Fitting a nanobody to an acidic site on a CDP-alcohol phosphatidyltransferase

How do you grip a surface whose chemical groups are already comfortable in water? Our target, a CDP-alcohol phosphatidyltransferase from Eggerthellales, presents carboxylates and exposed backbone, interspersed with small nonpolar patches. A binder that covers those polar groups has to replace the water it displaces.

The target sequence is: MGRQSDEALKLADIDELIHYLMQNHSAYMQWSEVTYYLTDANDIYWRAQNTNELNEKGHFVDCSELIASIREFVDLPFMEGNRSIRDVFDEATFYASVKIDGQGTPVPVI

Our starting nanobody is: DVQLQESGGGLVQAGGSLRLSCAASGSIDDLVKMGWWRQAPGKEREFVARINFRGSIKLADSVKGRFTISIDSAENTLALQMNRLKPEDTAVYYCFAVKSGEYWGQGTQVTVSS

Computed backbone of the complex, before any changes:
Amino acid sequence: MGRQSDEALKLADIDELIHYLMQNHSAYMQWSEVTYYLTDANDIYWRAQNTNELNEKGHFVDCSELIASIREFVDLPFMEGNRSIRDVFDEATFYASVKIDGQGTPVPVI
Amino acid sequence: DVQLQESGGGLVQAGGSLRLSCAASGSIDDLVKMGWWRQAPGKEREFVARINFRGSIKLADSVKGRFTISIDSAENTLALQMNRLKPEDTAVYYCFAVKSGEYWGQGTQVTVSS
């Protein structure tokens, strides 16, 4: 299981977030005092998970529906006030998902 | 870490103007974005404006056409020019910046009298 990186991602706009997610398969988004885990499911569907809640298997709980299109995913209104990732992009802070390798070094989760 | 210090707050009559400044301890060129949020008594903190590392500007709908955000690279400061102020603009204004995480100033009070 990955964890949130120490450094915020430098993403200029929603298209850069889309590109980042397609390349890296996950990111953390902090908005309104909640941190969301944005990830694909089996390389097929995208989803958002609330990192404050764990299911019986110790995984984050889904807080959005599953959706195959990344472009539709960023417009999905799953947050407070019927807000989507696109709507909150300028207010949010994004972080990489990293693992600690065998040498103790943070590396991207892919 | 980034240290932020706001200045320029005060009391102004409705229809007036005020210019807020925010000094940053590190180079603004290293930031992901920098901007302003505000909080009125009894309300949640509200996004006002930000400028990102590519110079792209976003303003809240409530301030479009009245507020302007800019960076003075030589002075390493962020400014918020507030024109045609309304009583509803009364709030504590917070400078914020994103680098390793989110960093906030202590806030400066803006009070708009009718």
């Amino acid at each position: 299981m990955g964890r949130q990186s120490d450094e915020a991602l430098k993403l200029a706009d929603i298209d850069e977030l889309i590109h980042y997610l397609m390349q890296n398969h996950s990111a953390y988004m902090q908005w309104s005092e909640v941190t969301y885990y944005l990830t694909d499911a089996n390389d097929i569907y995208w989803r958002a998970q609330n990192t404050n809640e764990l299911n019986e298997k110790g995984h984050f709980v889904d807080c959005s529906e599953l959706i195959a299109s990344i472009r539709e995913f960023v417009d999905l209104p799953f947050m407070e006030g019927n807000r989507s990732i696109r709507d909150v992009f300028d207010e949010a802070t994004f972080y990489a998902s990293v693992k600690i390798d065998g040498q103790g070094t943070p590396v991207p989760v892919i | 870490d980034v240290q932020l210090q706001e200045s320029g707050g005060g009391l102004v009559q409705a229809g007036g103007s005020l210019r807020l400044s925010c000094a940053a301890s590190g180079s603004i060129d290293d930031l992901v974005k920098m901007g302003w949020w505000r909080q009125a008594p009894g309300k949640e903190r509200e996004f006002v404006a930000r400028i990102n590392f590519r110079g792209s500007i976003k303003l809240a709908d409530s301030v479009k056409g009245r507020f302007t955000i800019s960076i003075d690279s030589a002075e390493n400061t962020l400014a918020l020019q507030m024109n045609r102020l309304k009583p509803e603009d009364t709030a504590v204004y917070y400078c914020f910046a994103v680098k390793s995480g989110e960093y906030w100033g202590q806030g400066t009070q803006v009070t708009v009298s009718s």

Every structure and outcome here is computed from modelled interfaces, not measured. Numbering runs sequentially along each chain, without an antibody scheme. Target residues are labelled as such, and all others belong to the binder. Each mutant is built from and compared with the parent sequence, meaning the best design so far.

1. We begin with R50N, F53W and G101V. In the parent, R50 forms a salt bridge with target D90, F53 in CDR2 lies against target K10, L11 and A12, and G101 grazes target Y95. Introducing these mutations lowers predicted affinity. No reliable pose emerges, so we cannot separate the lost charge from the added bulk.

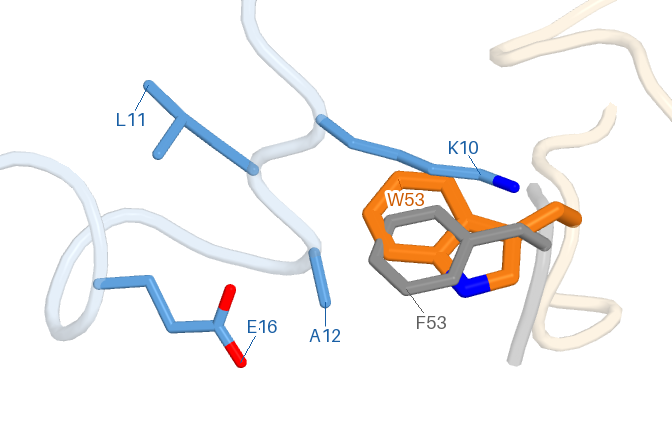
F53W near target K10, L11, A12 and E16, with the old side chain gray, the new one orange and target residues blue. Only one of the repeated predictions is pictured each time, with dashes for its possible hydrogen bonds; the text goes by what most predictions agree on, which may be fewer bonds.

2. F53K alone replaces the ring that rests on target K10, L11 and A12. Benchmarked against the parent, it ranks far lower for predicted binding. Its pose is uncertain, but a flexible, charged chain is plausibly a poor substitute for a flat, nonpolar face.

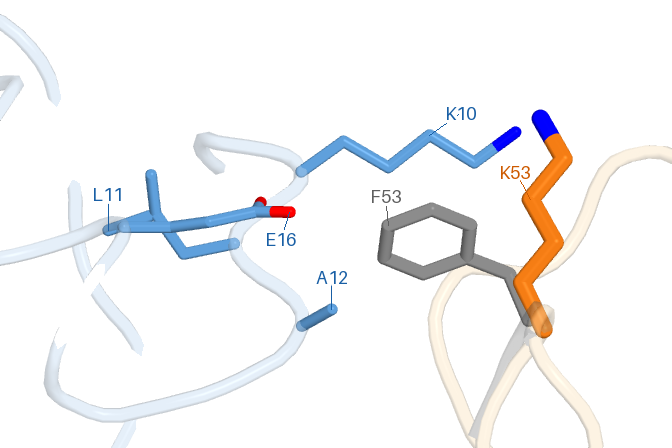
F53K overlaid on the parent pose, beside target K10, L11, A12 and E16.

3. Now take L31Y and S100N. L31 in CDR1 only brushes target K10, and S100 in CDR3 skims target D6, E7, A8 and Y95. Computed affinity is higher, and this mutant becomes the parent. Y31 remains peripheral, while N100 settles against target E7 and makes a backbone-to-backbone hydrogen bond with target A8. A better-seated CDR3 may be the reason, though neither mutation is tested alone.

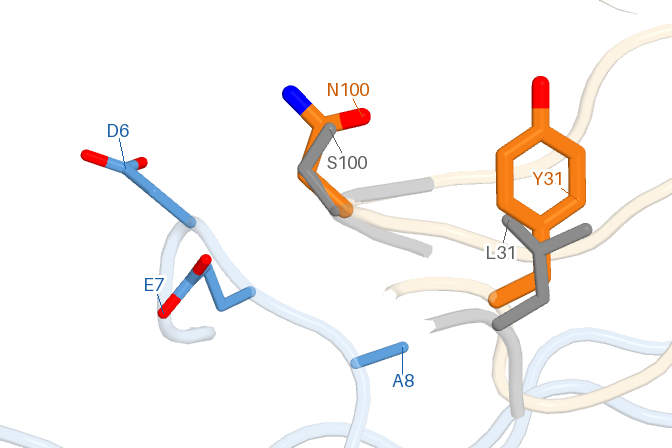
S100N and L31Y, shown with target D6, E7 and A8.

4. F53M and G101N change the ring on target K10 to A12 and the glycine just reaching target Y95. The predicted effect on binding is strongly detrimental, and no dependable pose results. Methionine may lack the ring's shape, or position 101 may need glycine's flexibility.

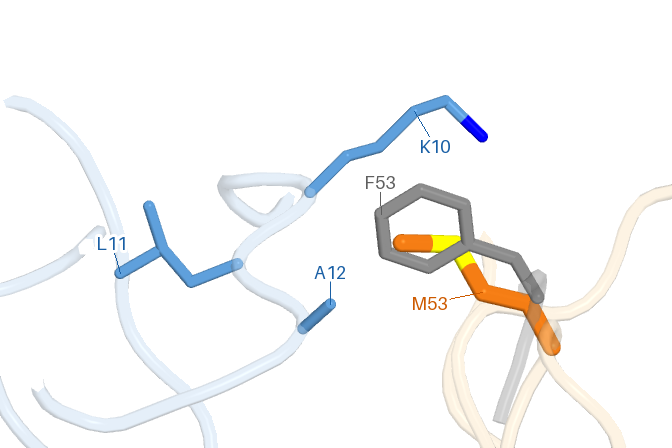
F53M beside target K10, L11 and A12.

5. Next come K33R, F53Y and N100S. K33 in CDR1 hydrogen-bonds to the backbone of target F89, D90 and A92, while F53 and N100 hold the target loop from E7 to A12. In predicted binding, this mutant is severely impaired. With separate contact regions altered and no trustworthy pose, we cannot single out a mutation.

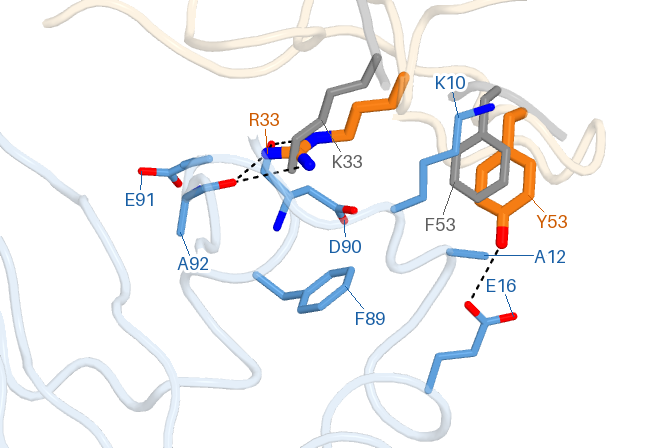
K33R and F53Y among target K10, A12, E16 and F89 to A92.

6. K33F and N100Y put rings where lysine bonds to the backbone of target F89, D90 and A92, and where asparagine meets target E7 and A8. Modelled with the target, this mutant appears a much weaker binder. Its placement is unresolved, but phenylalanine's side chain cannot donate hydrogen bonds, which could leave those backbone carbonyls unsatisfied.

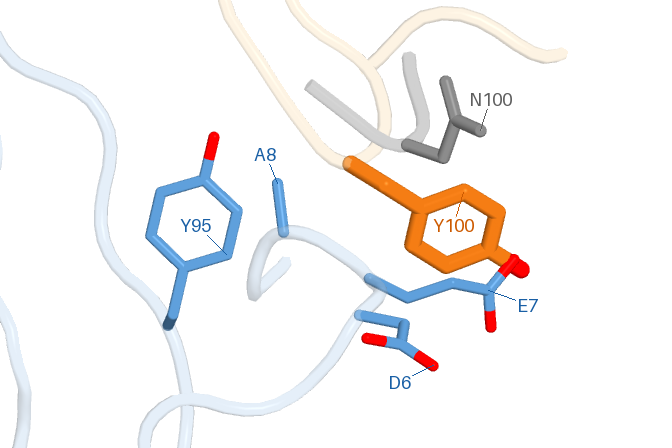
N100Y overlaid on the parent pose, near target D6, E7, A8 and Y95.

7. Here N100Y is paired with E102F, changing the CDR3 residues that touch target E7 and A8 and hydrogen-bond to target T93. Introducing the pair sharply lowers predicted affinity. No convincing pose is found, and large rings may simply suit these polar contacts badly.

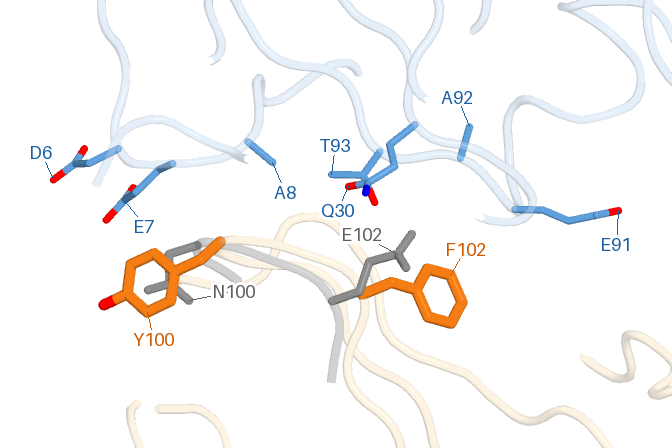
N100Y and E102F with target D6 to A8, Q30 and E91 to T93.

8. E102Q removes the charge, but keeps the shape, of the glutamate bonded to target T93. Against the parent, it ranks lower for predicted binding. Glutamine can still hydrogen-bond, and without a reliable pose the contacts offer no explanation.

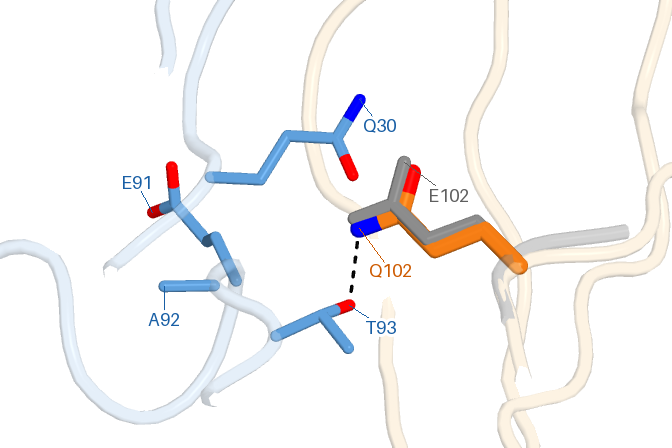
E102Q near target Q30, E91, A92 and T93.

9. Consider N52L with K99F. N52 in CDR2 hydrogen-bonds to the backbone of target A12, while K99 in CDR3 now only grazes target A8. Computed affinity is much lower, and the pose is in doubt. Leucine's side chain cannot form that bond, though the new ring may also contribute.

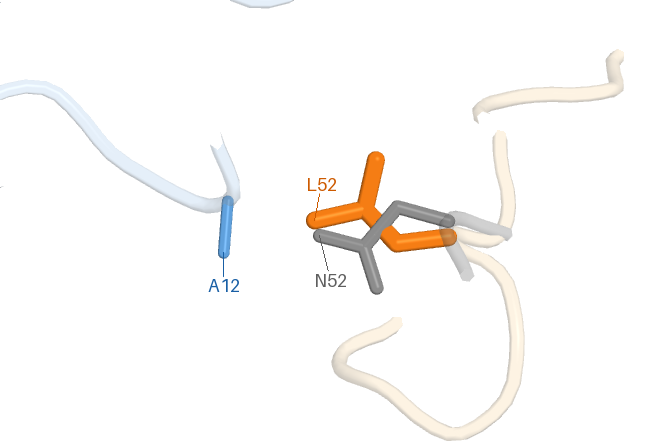
N52L overlaid on the parent pose, next to target A12.

10. F96V, V98Y and K99R all fall in CDR3. F96 has no persistent target contact, V98 lightly touches target A8 and T93, and K99 brushes target A8. The predicted effect is highly detrimental, with no settled pose. Perhaps these residues help shape the loop even where they touch little.

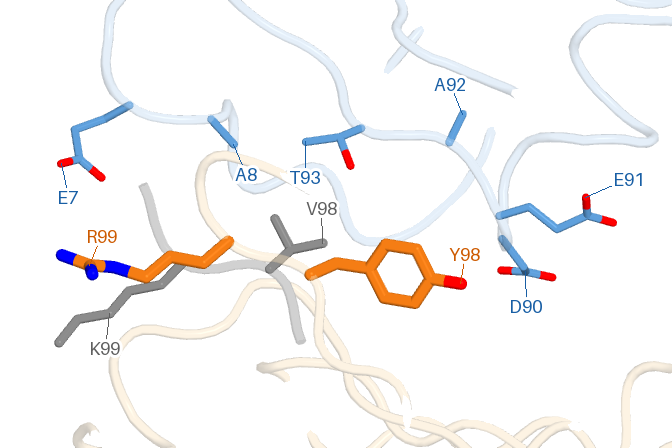
V98Y and K99R with target E7, A8 and D90 to T93.

11. Now K33R comes alone, at the lysine bonded to the backbone of target F89, D90 and A92. Predicted binding is greatly improved, and this becomes the parent. R33 keeps those bonds, packs against target F89 and D90, and forms a salt bridge with the latter. Framework W37 gains a hydrogen bond to target E91, while F47, K58 and N100 give up some packing. Arginine's broad, flat guanidinium group probably fills this carbonyl-lined spot better than lysine's amine. Mutant 5 carried the same mutation, so its companions evidently masked the benefit.

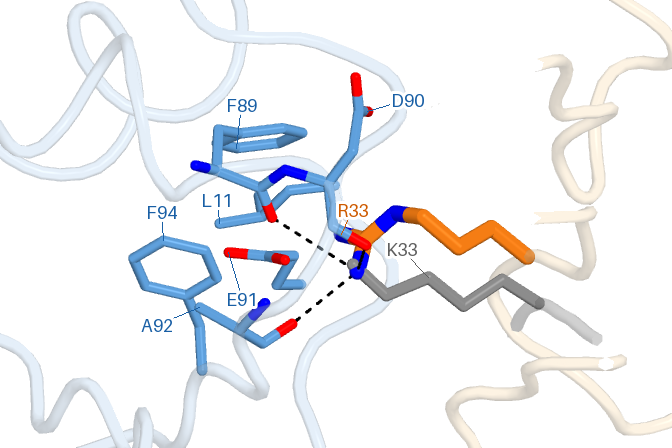
K33R with target L11, F89, D90, E91, A92 and F94.

12. D30S and V32I alter CDR1, where D30 brushes target K10 and V32 rests against it. In the modelled complex, this mutant seems about as strong a binder, and the parent stays. I32 also reaches target A8, but S30 drifts out of contact and R33 loses its salt bridge. These small shifts may offset one another.

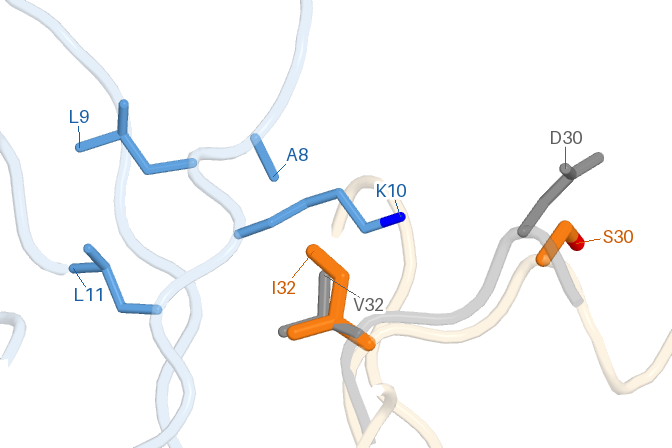
V32I and D30S beside target A8, L9, K10 and L11.

13. We turn to Y31F, V32I and S56E. Y31 grazes target K10, V32 leans on it, and S56 in CDR2 has no stable contact. Introducing them lowers predicted affinity. I32 still meets target K10, F31 loses touch, and E56 approaches the like charge of target D13. E44 gains a salt bridge to target R83, but R33 loses its own and E102 loses a bond to target Q30. The cause could lie in any of the mutations.

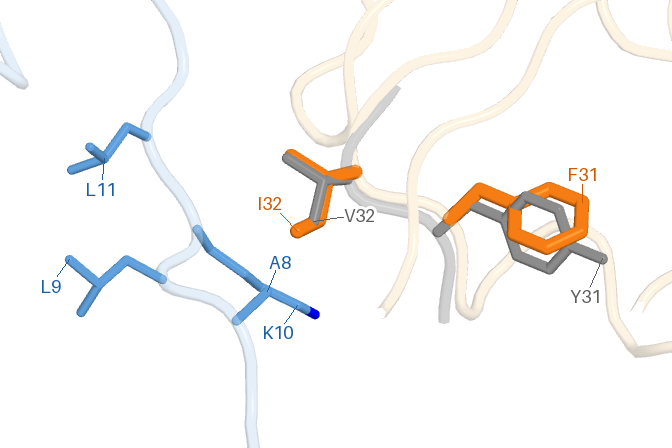
V32I and Y31F beside target A8, L9, K10 and L11.

14. This mutant combines M34I, S56E and E102Q. Neither M34 nor S56 steadily touches the target, while E102 hydrogen-bonds to target Q30 and T93. Benchmarked against the parent, it ranks higher for predicted binding and takes its place. Q102 bonds to target T93 and the backbone of target Q30, and framework E44 and R45 form salt bridges with target R83 and E91. I34 makes no lasting contact, and E56 again sits near target D13. Since E102Q alone was unfavorable in an earlier parent, context seems to matter, and no single mutation earns the credit.

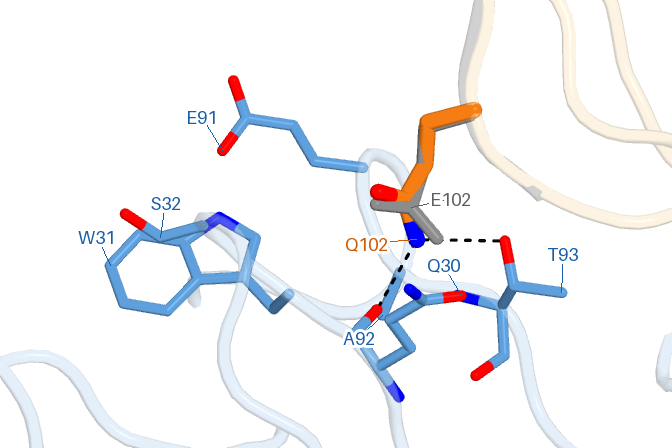
E102Q with target Q30 to S32 and E91 to T93.

15. R33E and F96T replace the arginine bonded to the backbone of target D90 and A92, and the ring that now rests on target E91. Computed affinity is far lower, with no credible pose. A carboxylate facing carbonyls and acids is likely repelled, and losing the ring may add to the cost.

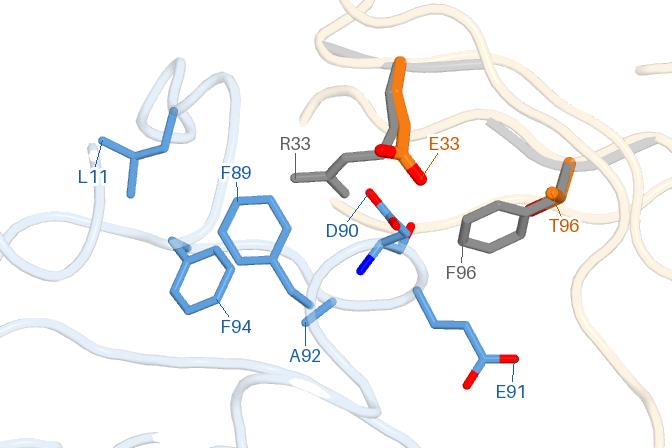
R33E and F96T overlaid on the parent pose, with target L11, F89 to A92 and F94.

16. D30S by itself changes the aspartate that skims target K10. Its predicted effect is essentially neutral, and we keep the parent. Serine skims the same residue, and Q102 adds a bond to the backbone of target E91. The charge at this edge appears dispensable.

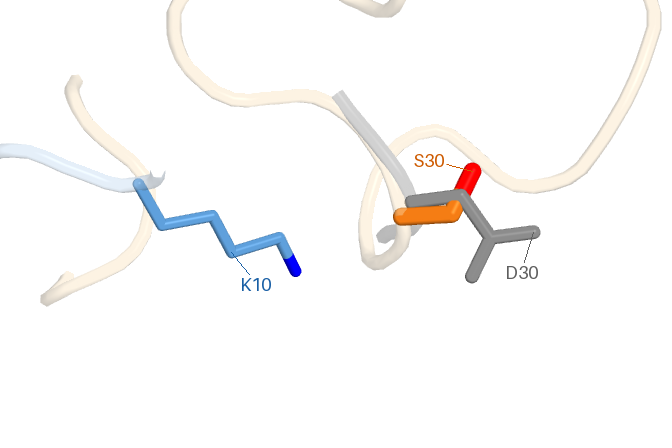
D30S next to target K10.

17. Y31L, E56S and Q102E restore starting residues. Y31 is out of contact, E56 lies near target D13, and Q102 bonds to target Q30 and T93. In predicted binding, this mutant is greatly impaired. L31 and S56 make no steady contact, and E102 only brushes target E91 and T93. The lost hydrogen bonds may matter more than any relief from repulsion, though the mutations cannot be separated.

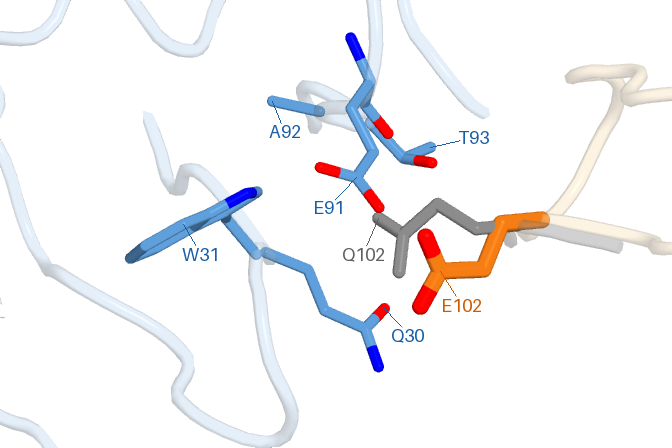
Q102E near target Q30, W31 and E91 to T93.

18. R33K and F96K place lysines where arginine grips target D90 and A92 and phenylalanine covers target E91. Modelled with the target, the mutant looks a far weaker binder. K33 bonds to the backbone of target F89, D90 and A92, and K96 to that of target E91, but the E44 and R45 salt bridges vanish. Positive charge apparently cannot replace the packing of the original side chains.

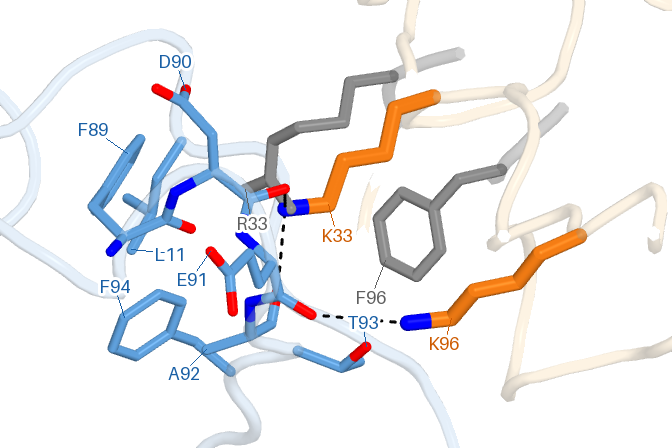
R33K and F96K with target L11 and F89 to F94.

19. F96N alone replaces the ring lying against target E91. Introducing it lowers predicted affinity greatly. N96 makes no sustained contact, the E44 and R45 salt bridges disappear, and V98 stops packing on target T93. The ring probably braces this side of the interface, which would also fit mutants 10, 15 and 18.

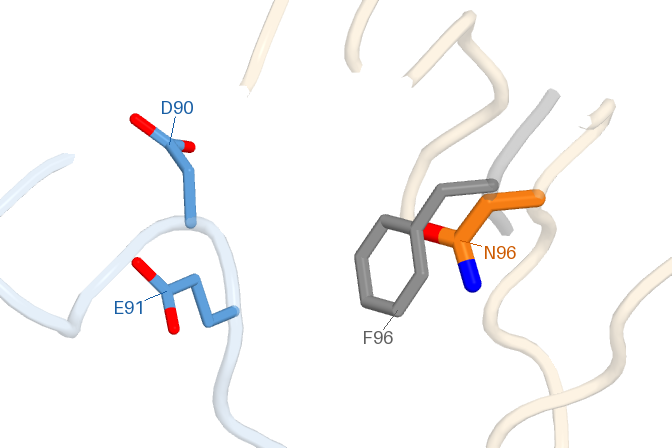
F96N near target D90 and E91.

The best design is mutant 14, carrying L31Y, K33R, M34I, S56E, S100N and E102Q. It has a confidently modelled interface and is predicted to bind far better than the start.

Its sequence is: DVQLQESGGGLVQAGGSLRLSCAASGSIDDYVRIGWWRQAPGKEREFVARINFRGEIKLADSVKGRFTISIDSAENTLALQMNRLKPEDTAVYYCFAVKNGQYWGQGTQVTVSS

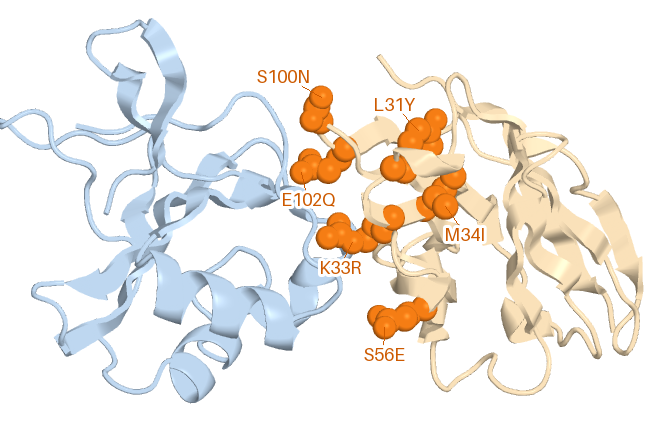
The whole final complex, with the target pale blue, the binder pale orange and side chains that differ from the start as orange spheres.

So what does this target want? Most clearly, the predictions favor arginine at 33, reaching the backbone of target D90 and A92, and phenylalanine at both 53 and 96, covering target K10 to A12 and target E91 respectively. The favored model surrounds these with complementary charges: R50 and K58 for target D90, R45 for target E91, R54 for target E16, and E44 for target R83. It also uses W37 against target D90 and E91, and amides at 52, 100 and 102 for hydrogen bonds, although these contacts are less well tested and Q102 depends on context.

The predictions tolerate serine at 30. They disfavor replacing F53 or F96 and, on evidence from combined mutations, putting an acid or a ring at 33 or crowding CDR3 with new aromatics. Above all, they favor side chains that pair the right chemistry with a shape that fills the site.